# Editing a nanobody against an MmcQ/YjbR family DNA-binding protein

The target is an MmcQ/YjbR family DNA-binding protein from Actinomycetota.

Target sequence: MNEELLAELRRLPDVEVERSQWTGEPAIWIDGREIVHAHGDWVEIRLTGKLINRLDDERALRRARASDWVMVDKAEHAFVLELTRQALEANRRTD

Starting nanobody, numbered sequentially from its first residue: QVQLQESGGGLVQAGSSLRLACAATGSILFINLMGWYRQAPGKQRGMVAIITALGQTKYADSVKGRFTISRDNAKNTVYLQMNSLKPEDTATYYCHAKILVDEGNPFAYANYWGQGTQVTVSS

The two are predicted to dock like this:
């Protein structure tokens, strides 16, 4: 994840920036849940099956494994931010 | 222990077609996606087309409607059908694969690249 994108994501409400539990690189967390990390040329974003099933956008690539995550080209800053806002809402604790 | 072998490049006239193939061989746990990138002299390498394990495809705008990516999962092989070729399609085309390297970690992928195959389109 490049520095500019990370700086934009860090400004989102209630996010924490910590190391990814899987990649060891900086990742975005909400309420103790990892929701965004980078992996090569991809930014991966944790949504829900419901959100992914109604997401009709070629910029979001689906996964066969960890299928509640999507892959987005790291250059798509605005789209990453848009999906991350949805990921925050989906992954906030409600209790 | 994974190798990507490209084939099918060459010199053709504008308006012609070519089909590239890329076979992945070796110790393959799971291919997350495969695709084609290209690089012309003095330019940065750019995505041309990718296909995921679920069959989802993505294309560069410059090739939409002319290029088609497909795969044969039994052979771990991806193809790029390139129709209506233009001189601007001239580049070295590289196969890419994002392949799982640890069954216990669903994000433990490594990126593999082929050696490249030349496509030259003359006017």
């Amino acid at each position: 994840m490049n520095e500019e994108l990370l700086a934009e994501l860090r400004r989102l409400p209630d996010v924490e920036v910590e190391r990814s539990q899987w990649t060891g690189e900086p990742a975005i967390w909400i309420d103790g849940r990892e929701i965004v990390h980078a992996h090569g040329d991809w930014v991966e974003i944790r949504l829900t099956g419901k959100l992914i099933n109604r997401l009709d956008d070629e910029r979001a690539l689906r996964r066969a494994r960890a299928s509640d995550w999507v892959m987005v080209d790291k250059a798509e800053h605005a789209f990453v931010l848009e999906l991350t806002r949805q990921a925050l809402e989906a992954n906030r604790r409600t209790d | 222990q994974v190798q990507l072998q490209e084939s099918g490049g060459g010199l053709v006239q504008a308006g012609s077609s070519l089909r590239l193939a890329c076979a992945a061989t070796g110790s393959i746990l799971f291919i997350n996606l495969m695709g084609w990138y290209r690089q012309a002299p003095g330019k940065q390498r750019g995505m041309v087309a990718i296909i995921t394990a679920l069959g989802q495809t993505k294309y560069a705008d410059s090739v939409k409607g002319r290029f088609t990516i497909s795969r044969d999962n039994a052979k771990n092989t991806v193809y790029l059908q390139m129709n209506s070729l233009k001189p601007e399609d001239t580049a070295t085309y590289y196969c890419h694969a994002k392949i799982l390297v640890d069954e216990g970690n669903p994000f433990a992928y490594a990126n593999y690249w082929g050696q490249g195959t030349q496509v030259t389109v003359s006017s």

The structures and the binding effects described here are all computed, not measured; they are plausible, but they remain predictions.

1. After F30→E and P106→R, does the binder bind the target more or less avidly? In the starting design, F30 in CDR1 packs against the target's A64 and R65. P106 in CDR3 packs against the target's A66, and its backbone hydrogen-bonds to the target's R63. Prediction: less avidly, it seems, and by a large margin, so the starting design remains the running best. The model gives no trustworthy placement for either new side chain, so there are no new contacts to read. A likely reason is that both edits put charged groups where compact, nonpolar ones had been packing, but the pair can't be separated here.

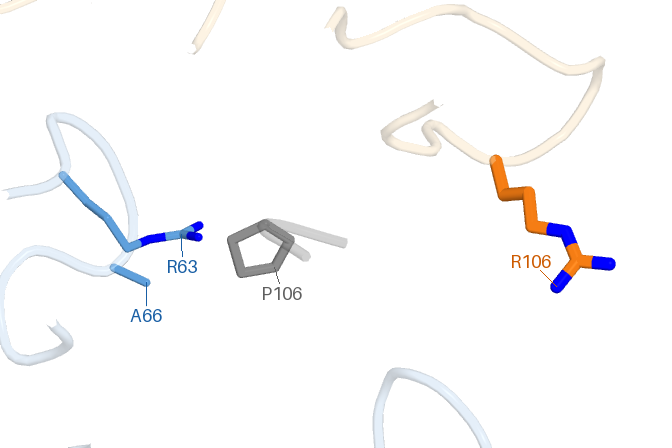
Close-up of P106→R, laid onto the earlier design's pose, with the old side chain gray, the new one orange and the target's R63 and A66 blue. Here and below, any dashes link polar atoms that lie close in one sampled model; the text counts only contacts that most of the models share.

2. Do N32→D and P106→D improve complementarity at the interface with the target? N32 in CDR1 rests against the target's M71, while P106 holds the same contacts with R63 and A66 as before. Prediction: no, binding worsens greatly, and the starting design is kept. Again the model can't place the edited residues with confidence. Aspartate at 106 would bring a negative charge near the target's positive R63, yet any attraction there apparently doesn't make up for what is lost. Which edit does more of the harm is unclear.

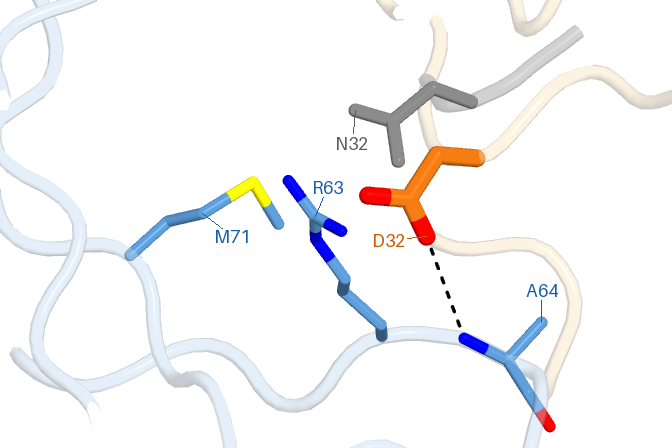
Close-up of N32→D, with the target's R63, A64 and M71.

3. Could V101→I together with G104→N give the binder a tighter hold on the target? Both residues sit in CDR3, and neither makes a lasting contact with the target. Prediction: no, the hold stays similar, and the starting design carries on as the running best. I101 and N104 don't reach the target steadily either. The likely reason is simply that side chains facing away from the partner have little direct say in binding.

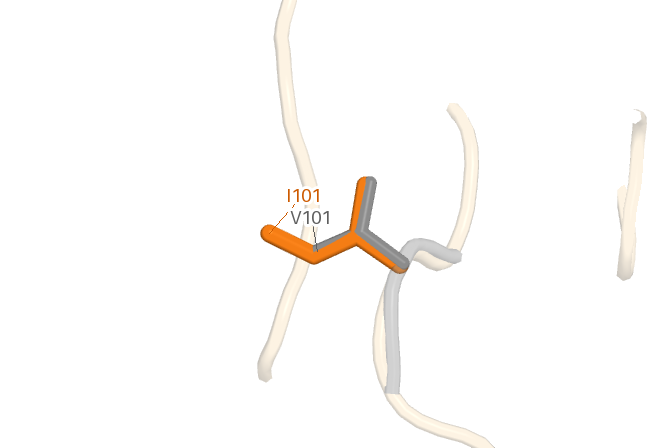
Close-up of V101→I, where no target residue is close enough to be drawn.

4. Assess whether the N111→D variant is likely to gain or lose affinity for the target. N111 lies late in CDR3 and has no steady contact with the target. Prediction: likely to gain affinity, by a plain margin, so N111→D is carried forward in the new running best. D111 makes no steady contact of its own. Elsewhere, the binder's L33 stops packing on the target's W42, and the binder's K98 gives up both its salt bridge with the target's E44 and its uneasy closeness to the target's R63, a like charge. These changes don't clearly explain the gain.

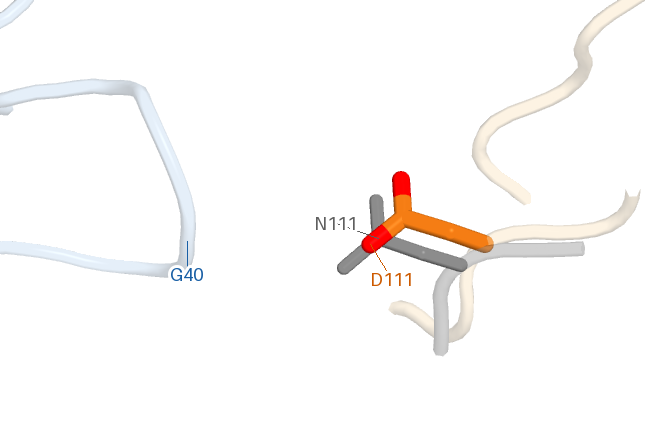
Close-up of N111→D, with the target's G40.

5. In the computational model, do F30→V and F107→I tighten or loosen the complex with the target? F30 packs against the target's A64 and R65. F107, in CDR3, is far more deeply engaged, touching the target's W22, H37, E44, R63, A66 and W69. Prediction: they loosen the complex severely, and the N111→D design stays the running best. Neither new residue gets a reliable position. Both edits replace an aromatic ring with a smaller aliphatic chain, which probably covers less of the target, though the two effects can't be told apart.

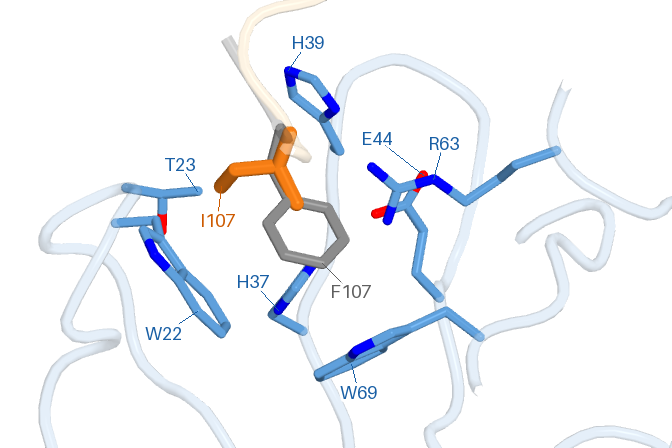
Close-up of F107→I, with the target's W22, T23, H37, H39, E44, R63 and W69.

6. Could you be kind and say whether after V101→I alone the binder attaches to the target better than before? V101 still has no lasting contact with the target in the running best. Prediction: no, about as before, so the running best doesn't change. I101 likewise stays clear of the target. One extra methylene group on a side chain that doesn't touch the partner would be expected to matter little.

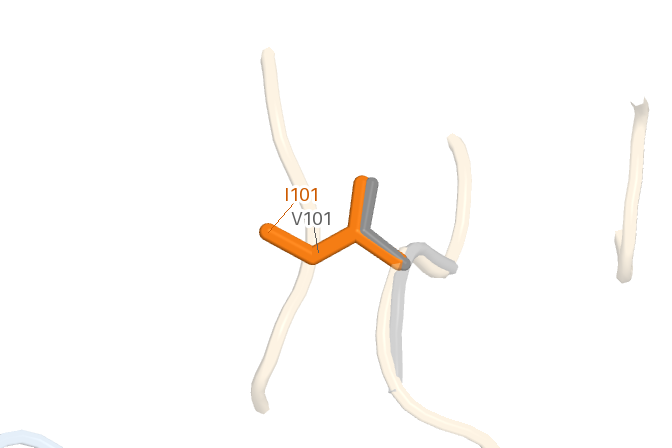
Close-up of V101→I in the later background, where no target residue is close enough to be drawn.

7. After L33→M and F107→L, does the binder bind the target more or less avidly? In the running best, L33 in CDR1 only grazes the target's W42 and M71, whereas F107 keeps its wide set of contacts. Prediction: less avidly, it seems, by a plain margin, and the running best stands. M33 actually packs more firmly on W42 and M71. L107, however, keeps only W22, A66 and W69, losing H37, E44 and R63. The binder's K64 also loses its salt bridge with the target's E58. The smaller, non-aromatic side chain at 107 is a likely contributor, but the edits were made together.

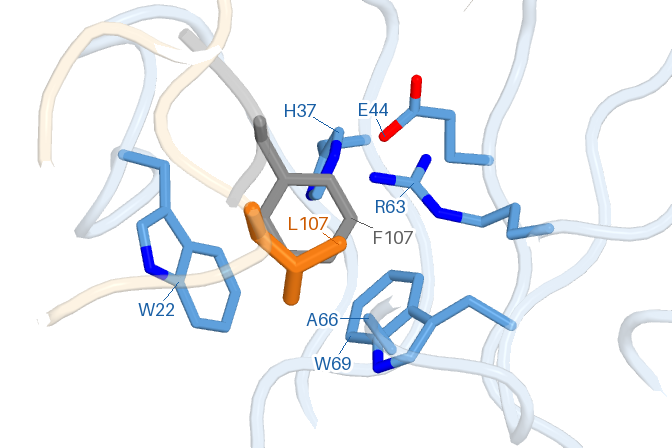
Close-up of F107→L, with the target's W22, H37, E44, R63, A66 and W69.

8. Do L100→I and P106→Y improve complementarity at the interface with the target? L100 in CDR3 packs on the target's R65, and P106 keeps its packing on A66 and its backbone hydrogen bond to R63. Prediction: no, binding worsens by a wide margin, and the running best is unchanged. The whole binder shifts on the target. I100 now packs on R63 instead of R65, and Y106 has no steady contact at all. The binder's K98 regains its salt bridge with E44, but that isn't enough. A bulky tyrosine probably can't occupy the space that the compact proline fills.

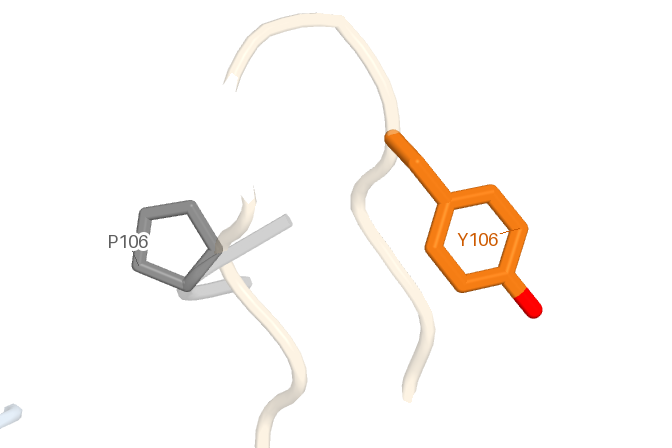
Close-up of P106→Y, with the old binder laid onto the new pose and no target residue close enough to be drawn.

9. Could K98→M with G104→N give the binder a tighter hold on the target? K98 in CDR3 packs on the target's W42 in the running best, while G104 touches nothing on the target steadily. Prediction: yes, a tighter hold, by a plain margin, and both edits join N111→D in the new running best. M98 packs on the target's H39 and M71, and N104 still makes no steady contact. The binder's L33 packs on W42 again, and its D111 now hydrogen-bonds to H39. An uncharged, flexible side chain plausibly suits this partly nonpolar patch better than lysine, although K98→M was not tried alone.

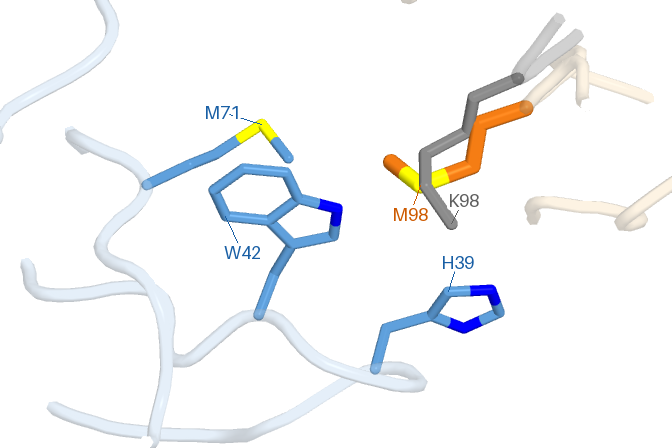
Close-up of K98→M, with the target's H39, W42 and M71.

10. Assess whether the variant with L33→Y and L54→E is likely to gain or lose affinity for the target. L33 packs on the target's W42 and M71. L54, in CDR2, packs on the target's R62, R63 and A64. Prediction: likely to lose affinity, and heavily, so the running best is kept. Y33 holds both of its neighbours and adds a hydrogen bond to W42, but E54 only skims the three residues that leucine covered. The binder's M98 also loses M71, and its P106 loses A66. Glutamate's charge might be expected to suit two arginines, yet here it probably costs nonpolar packing without a compensating salt bridge.

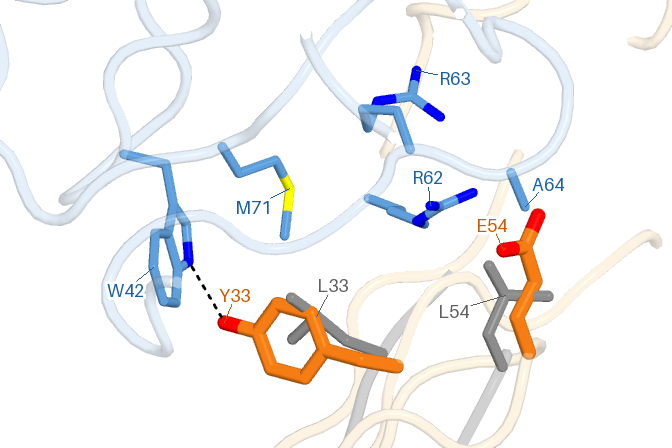
Close-up of L33→Y and L54→E, with the target's W42, R62, R63, A64 and M71.

11. In the computational model, do L33→D and P106→N tighten or loosen the complex with the target? L33 again starts packed on the target's W42 and M71, and P106 on A66, with its backbone bonded to R63. Prediction: they loosen the complex drastically, and the running best stays in place. The model offers no dependable position for D33 or N106. A short charged side chain is a poor match for the nonpolar surfaces of W42 and M71, which may be part of the reason, but the proline is lost at the same time.

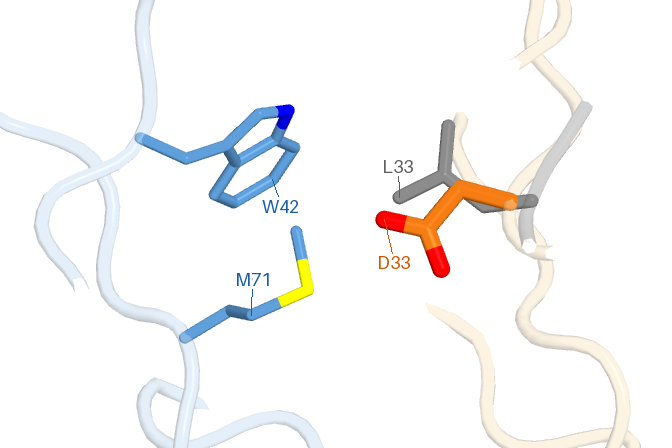
Close-up of L33→D, laid onto the earlier design's pose, with the target's W42 and M71.

12. Could you be kind and say whether after Q56→E and L100→I the binder attaches to the target better than before? Q56 in CDR2 packs on the target's L61, and its side chain hydrogen-bonds to the backbone of A60 and R62. L100 packs on the target's R65. Prediction: yes, it attaches better, by a plain margin, and both edits enter the new running best. E56 keeps L61 and the bond to R62's backbone, gives up A60, and now packs on R62 as well. I100 stays on R65. The binder's Y37 gains a hydrogen bond to the target's D41, and its K58 packs on W42 and D73. A negative charge beside the positive R62 is a plausible help, but neither edit is isolated.

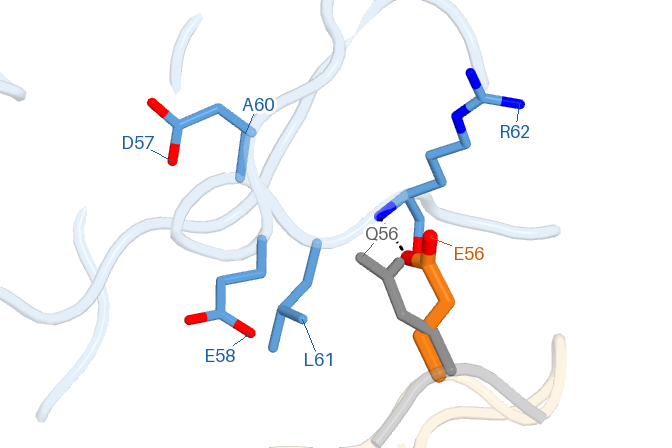
Close-up of Q56→E, with the target's D57, E58, A60, L61 and R62.

13. After F107→L and Y109→F, does the binder bind the target more or less avidly? F107 still spans W22, H37, E44, R63, A66 and W69 on the target. Y109, also in CDR3, packs on the target's H39 and E44 and hydrogen-bonds to E44 and R63. Prediction: much less avidly, it seems, so the running best holds. L107 keeps every partner except E44. F109 packs on H39 and R63 but forms neither hydrogen bond, as expected once the hydroxyl is gone. The binder's N105 also loses its bond to W22's backbone. The lost polar contacts probably matter, but the share owed to each edit is unknown.

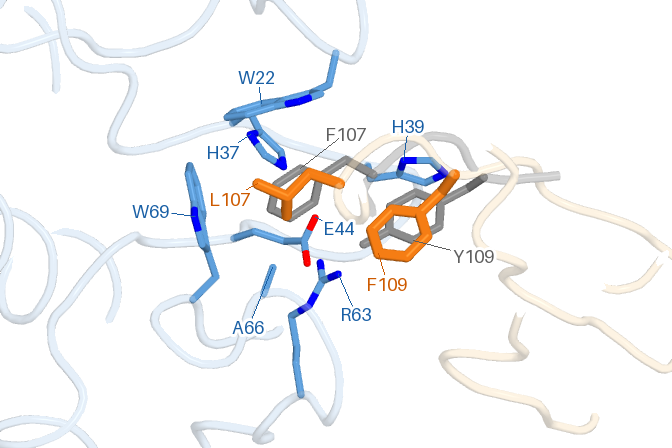
Close-up of F107→L and Y109→F, with the target's W22, H37, H39, E44, R63, A66 and W69.

14. Does P106→A improve complementarity at the interface with the target? P106 packs on the target's A66, and its backbone hydrogen-bonds to R63. This time it is edited alone. Prediction: no, binding worsens by a large margin, and the running best is retained. A106 does little more than brush the target's W22; the packing on A66 and the bond to R63 are both gone. Alanine is small and nonpolar too, so the loss suggests that proline's particular shape matters here, not just its lack of charge.

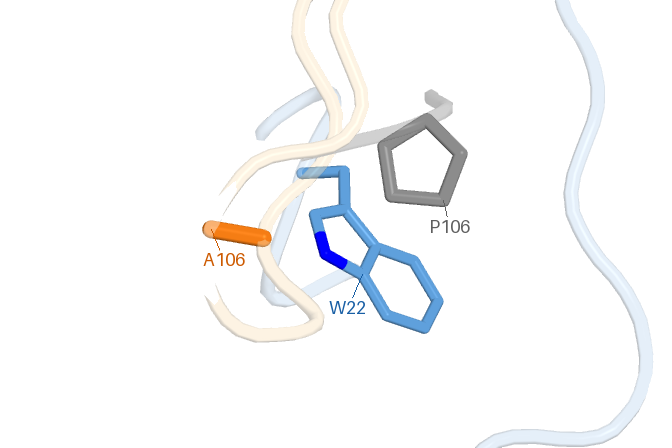
Close-up of P106→A, with the old binder laid onto the new pose and the target's W22.

15. Could T52→G and Y109→S give the binder a tighter hold on the target? T52 in CDR2 packs on the target's L61, and Y109 has its packing and hydrogen bonds around H39, E44 and R63. Prediction: no, a looser hold, by a plain margin, and the running best stays. G52 has no steady contact, and S109 scarcely meets H39. The binder's N32 does gain contacts with A64's backbone and M71, but they don't make up the difference. Both edits shrink side chains that were touching the target, which probably leaves part of it uncovered.

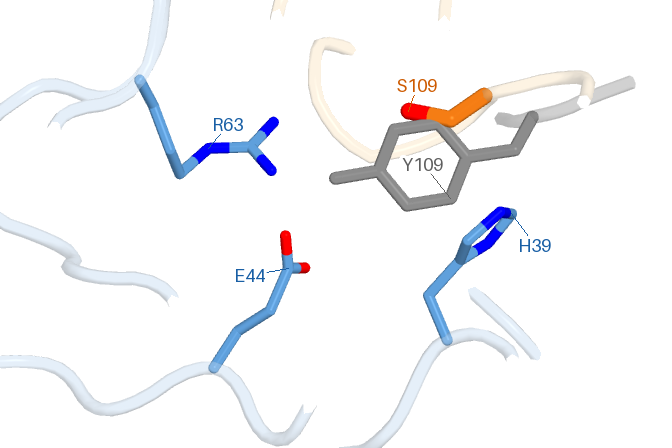
Close-up of Y109→S, with the target's H39, E44 and R63.

16. Assess whether the N32→A variant is likely to gain or lose affinity for the target. In the running best, N32 in CDR1 makes only light contact with the target's R63 and M71. Prediction: likely neither; affinity probably holds, and the running best is not replaced. A32 has no steady contact with the target. With so little touching beforehand, there is probably little to lose.

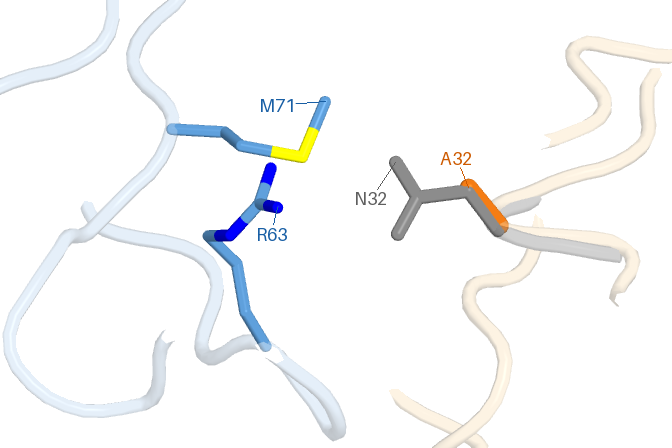
Close-up of N32→A, with the target's R63 and M71.

The overall best is therefore the variant from trial 12, which carries N111→D, K98→M, G104→N, Q56→E and L100→I. Its predicted binding is far better than the starting design's, and its modelled interface is confident.

Final design: QVQLQESGGGLVQAGSSLRLACAATGSILFINLMGWYRQAPGKQRGMVAIITALGETKYADSVKGRFTISRDNAKNTVYLQMNSLKPEDTATYYCHAMIIVDENNPFAYADYWGQGTQVTVSS

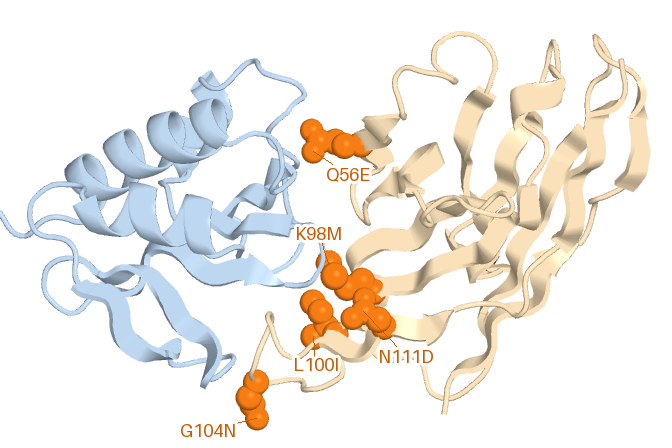
The whole final complex, with the target pale blue, the binder pale orange and the side chains that differ from the start shown as orange spheres.

What this target wants from a binder, as far as the predictions favor anything, is a well-packed CDR3 with support from CDR1 and CDR2. The clearest position is 106. Arginine, aspartate, tyrosine, asparagine and alanine all fare far worse there than proline, and the alanine edit shows the effect on its own. The predictions favor leaving P106 alone.

At 107, a large aromatic side chain is favored to fill the area around the target's W22, R63, A66 and W69. Isoleucine and leucine both do worse, though always alongside another edit. At 109, tyrosine offers both a ring for H39 and a hydroxyl for polar contacts with E44 and R63; phenylalanine and serine each lose some of this, again in paired edits.

Position 33 faces W42 and M71, and its contacts suggest a nonpolar side chain. Leucine is the safe choice, since methionine, tyrosine and aspartate appear only in losing pairs. L54 likewise seems better kept nonpolar against R62, R63 and A64, even though arginines might seem to invite an acid. F30 and T52 are best left as they are, but their own importance is unproven.

Charge helps when it is well placed. Glutamate at 56, beside R62, and aspartate at 111, which comes to contact H39, both belong to the best design. Only the 111 edit is shown to help by itself. At 98, neutral methionine looks preferable to lysine near H39, W42 and M71. Isoleucine at 100 keeps the contact with R65, and its separate effect is unknown.

Some positions are forgiving: V101→I and N32→A change little, and G104→N appears neutral when paired with V101→I. The main things to avoid are replacing P106, shrinking the CDR3 aromatics, and putting charge where a nonpolar side chain already packs well.